Scientist: The site on this head-tail adaptor protein from Caulobacterales mixes exposed nonpolar side chains with acidic and basic ones. A binder has to cover the greasy parts without stranding a charge away from water or a partner. How does a 70-residue minibinder manage that?

The target sequence is MAWKPPGRSELRERVRFEVRRKGERVGGVIKEEWVTFCPDRRVRLLPQRGGESVIADRAAGVSVWILDVPADSVVRQITAAMRVVDARDEARTWDIKSPPLDLAGDDRWRTLTLEMGGSDG

The starting binder is SDDDRAFYQLLLRNAEITMRNHAAEFEENYGPPRPDDDPEEYRREKEDAEQILRTLERTRRRVQRRIRAA

Here is the predicted structure of the unmutated complex.
């Protein structure tokens, strides 16, 4: 099934995108924090379905998600070094696993492959 | 440092762009309630949108403080 851009009613989740900021080294320890890079956006955020890797990932405690977000000047700057945080549940966070893609080629959307639960899995 | 200041200035611009987008959407979607609107649902949605704006304003102010400290 080819990807289709979300309809307005499909943008049901609210997220923000954070970037890690490395602080100065103090006593051999680098202080790092996540800071908000792209504040609140409405997105389509769904678990990936139908792939062989999806079954293997669930067995390892990892889930893969697909996020679609309308492109704007801030969204176009998002990179795979950032993370995604659910605005309604701060415990739900995702790593961005690949550079954001413009699947339709018209610069109206960015599509991200996300991973939840990978650090210990 | 100059790199820190530039970084936080970018974050400030990102917050301001987001606030402008939110304000434009709010103006288009939340005029006076229509007679057939559910009054409680309309009020709740409007309050949620106002809370989002307050959160964005706090983010902007936090970034401004870091710019001044950099």
């Amino acid at each position: 099934m080819a990807w289709k851009p979300p309809g307005r009613s499909e943008l049901r989740e609210r997220v923000r995108f954070e970037v890690r900021r490395k602080g100065e080294r103090v006593g051999g320890v680098i202080k790092e924090e996540w800071v908000t890079f792209c504040p609140d956006r409405r997105v389509r955020l769904l678990p990936q379905r139908g792939g062989e890797s999806v079954i293997a990932d669930r067995a390892a405690g990892v889930s893969v998600w697909i996020l679609d977000v309308p492109a704007d000047s801030v969204v176009r700057q998002i990179t795979a070094a950032m993370r995604v945080v659910d605005a309604r549940d701060e415990a739900r966070t995702w790593d961005i696993k690949s550079p954001p893609l413009d699947l339709a080629g018209d610069d109206r959307w960015r599509t991200l492959t996300l991973e939840m639960g990978g650090s210990d899995g | 440092s100059d790199d820190d200041r530039a970084f936080y200035q970018l974050l400030l611009r990102n917050a301001e762009i987001t606030m402008r987008n939110h304000a434009a959407e709010f103006e288009e979607n939340y005029g006076p309630p229509r007679p057939d609107d559910d009054p409680e649902e309309y009020r709740r949605e409007k309050e949620d949108a106002e809370q989002i704006l307050r959160t964005l304003e706090r983010t902007r102010r936090r970034v401004q403080r870091r710019i001044r400290a950099a």

Colleague: Its first helix lies along the target's V19, V35, F37, P39 and V74, while the second reaches R14, P39 and E33. All structures and outcomes here are computed, with none measured in an assay. Each mutant is compared with the parent, the best design so far.

Scientist: Is the binder's Y8F mutant expected to keep, gain or lose binding?

Colleague: It is likely to bind about as well, so the parent stands. Y8, in the first helix, only grazes the target's R21 and E33. Without the hydroxyl, the ring rests against R21, but that brings no apparent advantage.

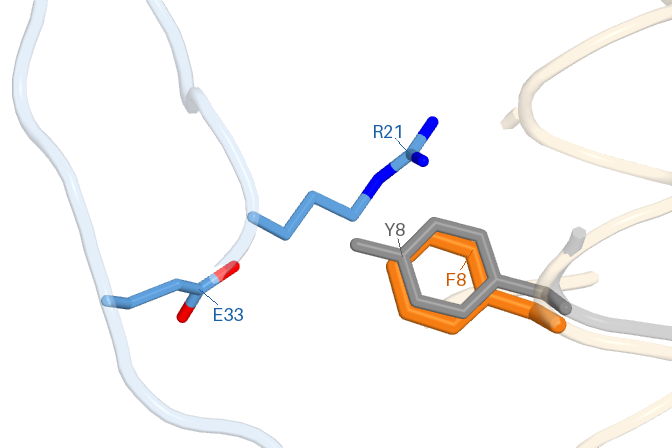
Y8F beside target R21 and E33, with the old side chain gray, the new one orange and target residues blue. Here and below, any dashes link polar atoms that lie close in one sampled model; the text follows the consensus of the predictions, so the two can differ.

Scientist: N21L: keep or toss?

Colleague: Keep; predicted binding improves, and this becomes the parent. In the first helix, N21 hardly reaches the target's D72, whereas leucine sits against it. Elsewhere, binder N29 gains a hydrogen bond to target R8, and binder I52 meets target D40. Leucine cannot pair with a charge, so the benefit may come from closer fit and its preference for helices.

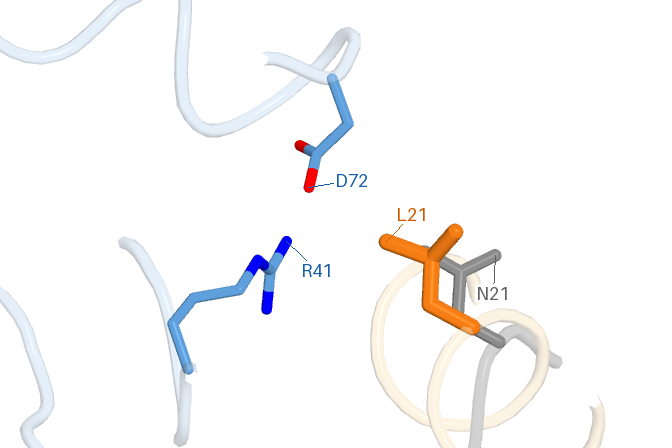
N21L with target R41 and D72.

Scientist: Where does T59E fall: stronger, weaker or unchanged?

Colleague: Essentially unchanged in the prediction, so T59 stays. This second-helix threonine makes no lasting contact, and glutamate merely brushes the target's T36. A hydrogen bond appears between binder H22 and the backbone of target D40, without a net gain.

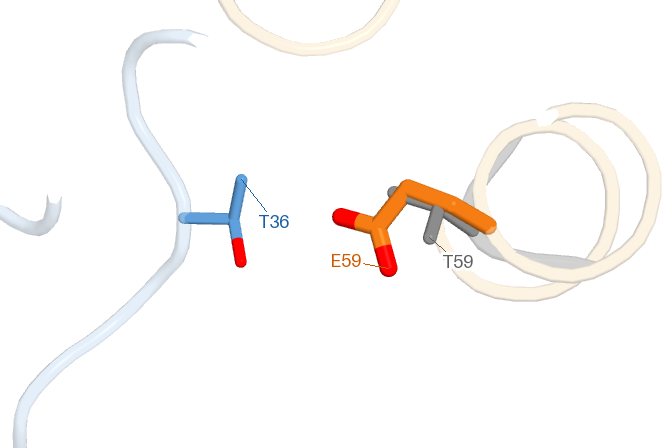
T59E near target T36.

Scientist: What should we expect of D48E?

Colleague: It is likely to gain binding, and it becomes the parent. Aspartate at this second-helix position already forms salt bridges with the target's R14 and R88, and glutamate has the same partners. The contacts alone don't explain the gain. Perhaps the extra methylene lets the carboxylate meet the arginines more comfortably; glutamate also suits helices better.

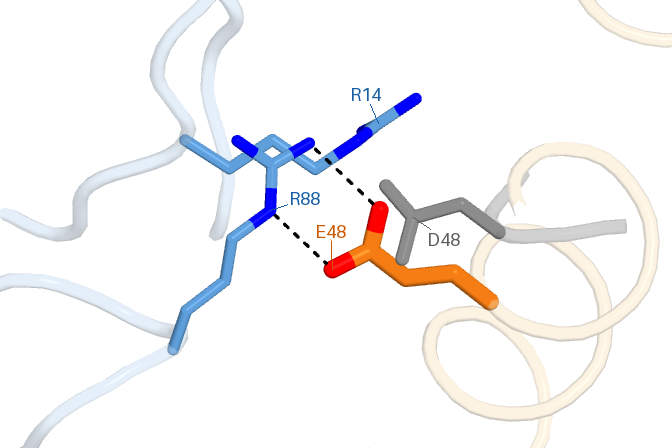
D48E with target R14 and R88.

Scientist: Is E48I one to keep?

Colleague: Toss it; modelled binding worsens. The salt bridges to the target's R14 and R88 disappear, and isoleucine only skims those residues. Both acids pair with the arginines and the hydrocarbon cannot, which suggests that negative charge is what this spot rewards.

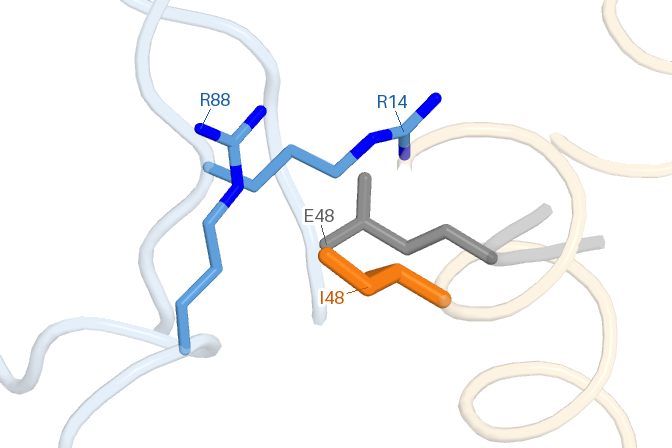
E48I with target R14 and R88.

Scientist: How would you sort L21R?

Colleague: No real change is predicted, and leucine stays. Arginine replaces leucine's close contact with the target's D72 with a salt bridge, but also brings positive charge near the target's R41. Attraction and repulsion may offset each other, so judge a new charge against all its neighbors.

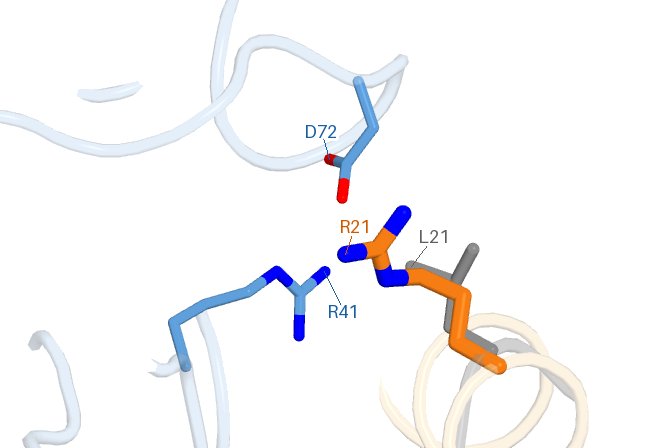
L21R with target R41 and D72.

Scientist: Does I17Y gain binding, lose it or hold steady?

Colleague: It probably holds steady, so it isn't carried forward. I17, in the first helix, lies against the target's V74. The larger tyrosine reaches both V74 and D72, and binder H22 hydrogen-bonds to the backbone of target D40. However, binder L21 loses its contact with D72, so this looks like a trade.

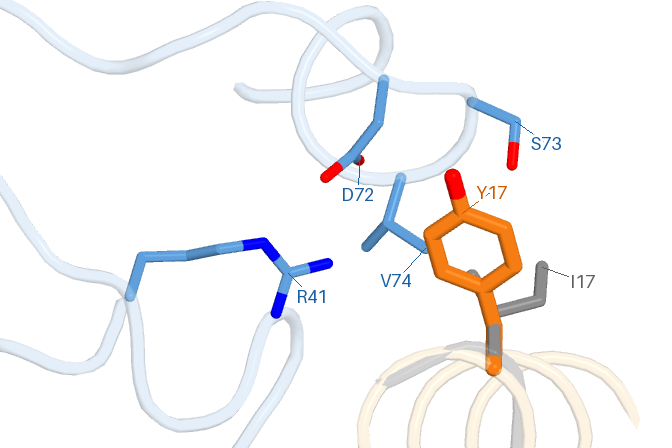
I17Y among target R41, D72, S73 and V74.

Scientist: Keep or toss F7K?

Colleague: Toss; predicted binding is far worse. Early in the first helix, F7 nestles against the target's V19, R21 and V35. With lysine, the binder cannot be placed reliably, so there are no new contacts to interpret. Presumably a flexible, positive side chain is a poor substitute for a ring covering valines, especially beside an arginine.

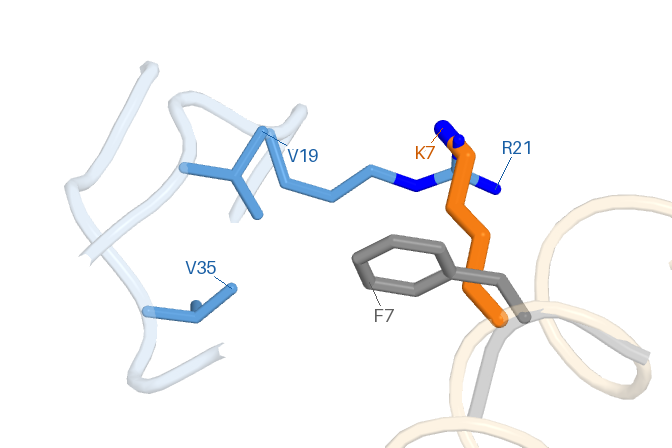
F7K laid onto the parent's pose, with target V19, R21 and V35.

Scientist: Stronger, weaker or the same for A15V?

Colleague: Stronger, by the prediction, and it is the new parent. Alanine in this first-helix position scarcely reaches the target's P39, while valine settles against the proline ring. The added methyl groups plausibly fill a small gap and shield nonpolar surface from water.

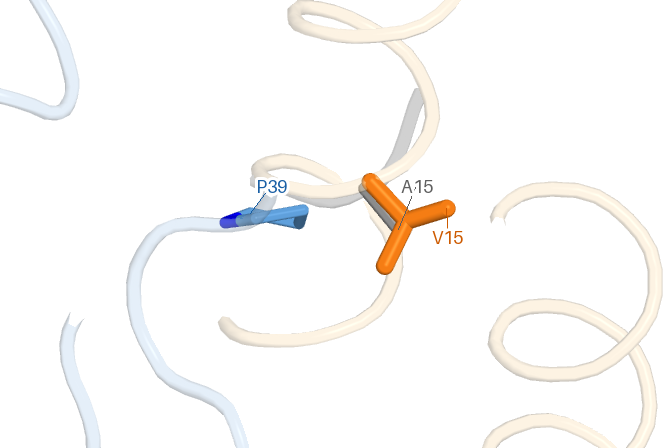
A15V beside target P39.

Scientist: What is the expectation for N14W?

Colleague: A large loss of binding is predicted, so N14 stays. This first-helix asparagine hydrogen-bonds to the backbone of the target's F37 and touches V74. The tryptophan mutant has no trustworthy bound arrangement. I infer that the bulky ring neither fits the space nor reproduces the amide's hydrogen bond.

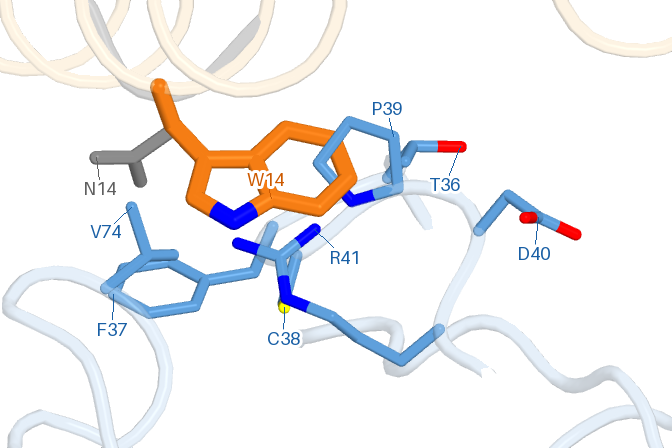
N14W laid onto the parent's pose, with target T36 through R41 and V74.

Scientist: Should R13Q be kept or tossed?

Colleague: Either would do, as modelled binding is about the same; the parent retains arginine. Neither side chain engages the target consistently. Though it sits next to N14 in the binder's first helix, this position probably faces mostly solvent.

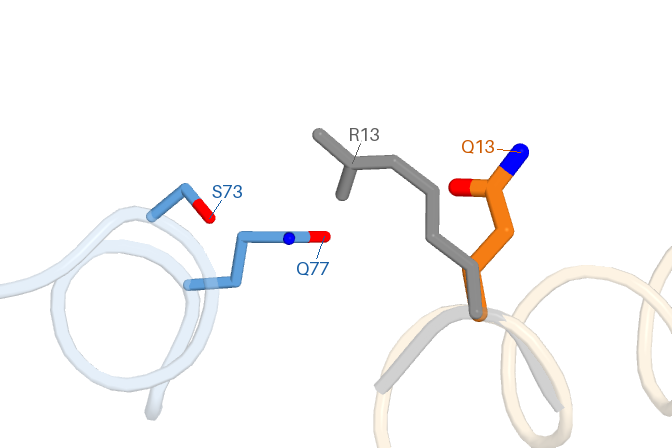
R13Q with target S73 and Q77.

Scientist: Which bin does L11N go in?

Colleague: Weaker predicted binding, so it is dropped. L11, in the first helix, covers the target's V35 and F37, whereas asparagine just grazes T36. Binder D3 gains a backbone hydrogen bond with target R21, but binder R66 loses its salt bridge to target E33. The likely problem is a polar amide leaving that greasy patch poorly covered.

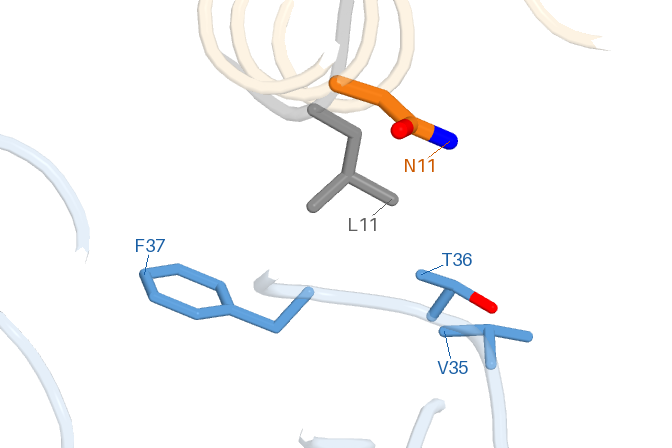
L11N with target V35, T36 and F37.

Scientist: Is R66K likely to alter binding?

Colleague: It is expected to bind much as before, and R66 stays. Arginine, late in the second helix, forms a salt bridge with the target's E33, while lysine finds no regular partner. That pair seems to contribute little, perhaps because water competes well for exposed charges.

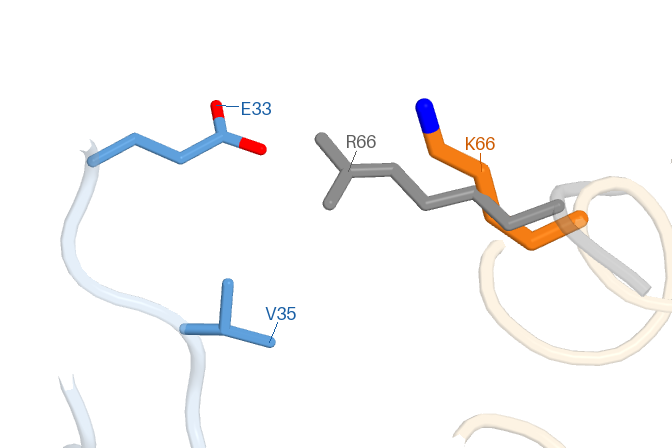
R66K with target E33 and V35.

Scientist: And E45D, keep or toss?

Colleague: Either; predicted binding is about level, and the parent stands. Neither acid at this second-helix position has a persistent target contact. Side-chain length appeared to matter at binder position 48, but here there is no target partner to reach.

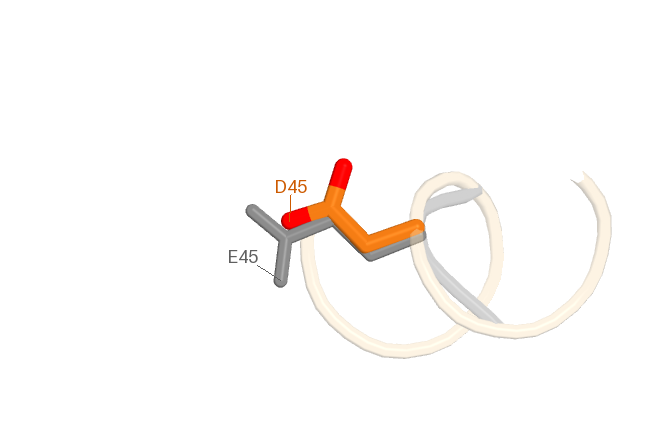
E45D, with no target residue close enough to draw.

Scientist: Sort L11F for me: stronger, weaker or unchanged?

Colleague: Much weaker in the prediction, so leucine remains. Phenylalanine lies against the target's T36 instead of V35 and F37. Binder F7 loses target V19, the binder's R66 salt bridge to E33 breaks, and binder R34 comes near the like-charged target R8. The rigid ring may shift the whole binder. Taken with L11N, this suggests the position needs leucine's shape as well as its hydrophobicity.

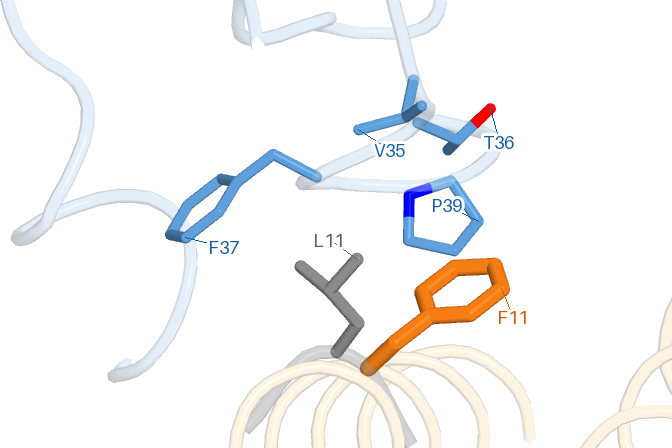
L11F with target V35, T36, F37 and P39.

Scientist: Would L56R keep, gain or lose binding?

Colleague: It is likely to lose a great deal, and is discarded. L56, in the second helix, rests on the target's P39. Arginine makes only glancing contact with P39 and D40, forming no salt bridge with that acid. Binder E25 also loses its salt bridge to target R42, and binder R34 approaches target R8. Giving up nonpolar cover for an unpaired charge probably unsettles the wider interface.

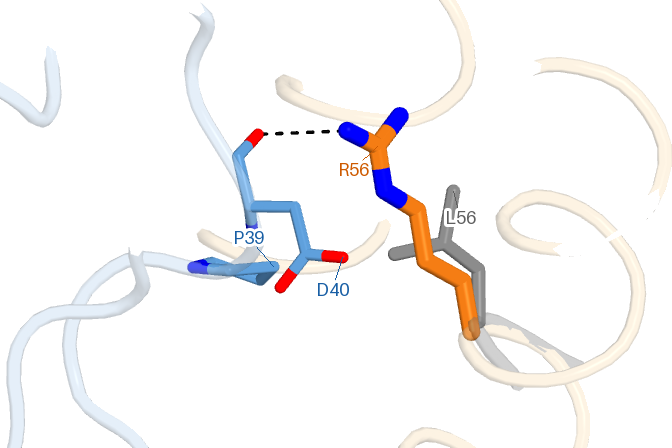
L56R with target P39 and D40.

Scientist: Which design comes out best overall?

Colleague: The one carrying N21L, D48E and A15V. It is predicted to bind far better than the start, with a confidently modelled interface.

Its sequence is SDDDRAFYQLLLRNVEITMRLHAAEFEENYGPPRPDDDPEEYRREKEEAEQILRTLERTRRRVQRRIRAA

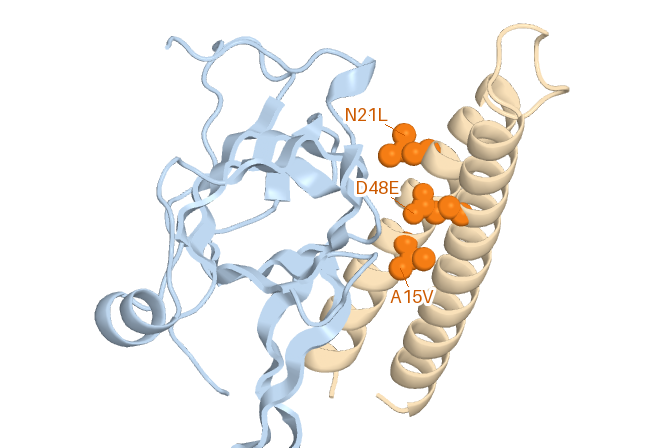
The final complex, with the target pale blue, the binder pale orange and side chains that differ from the start as orange spheres.

Scientist: So what does this target want from a binder?

Colleague: The predictions favor well-fitted nonpolar side chains along its exposed strands and the adjoining loop: binder F7 over target V19 and V35, L11 over V35 and F37, and V15 and L56 around P39. They also favor a compact hydrogen-bonding residue at binder position 14 for the F37 backbone, and an acid at 48, preferably glutamate, for target R14 and R88. Near target D72, leucine at 21 is preferred to asparagine, with arginine doing about as well.

Binder positions 8, 13, 17, 45, 59 and 66 tolerate the substitutions tried. The predictions argue against positive charge at 7 or 56, a polar amide or an aromatic ring at 11, a bulky ring at 14, and removing the acid at 48.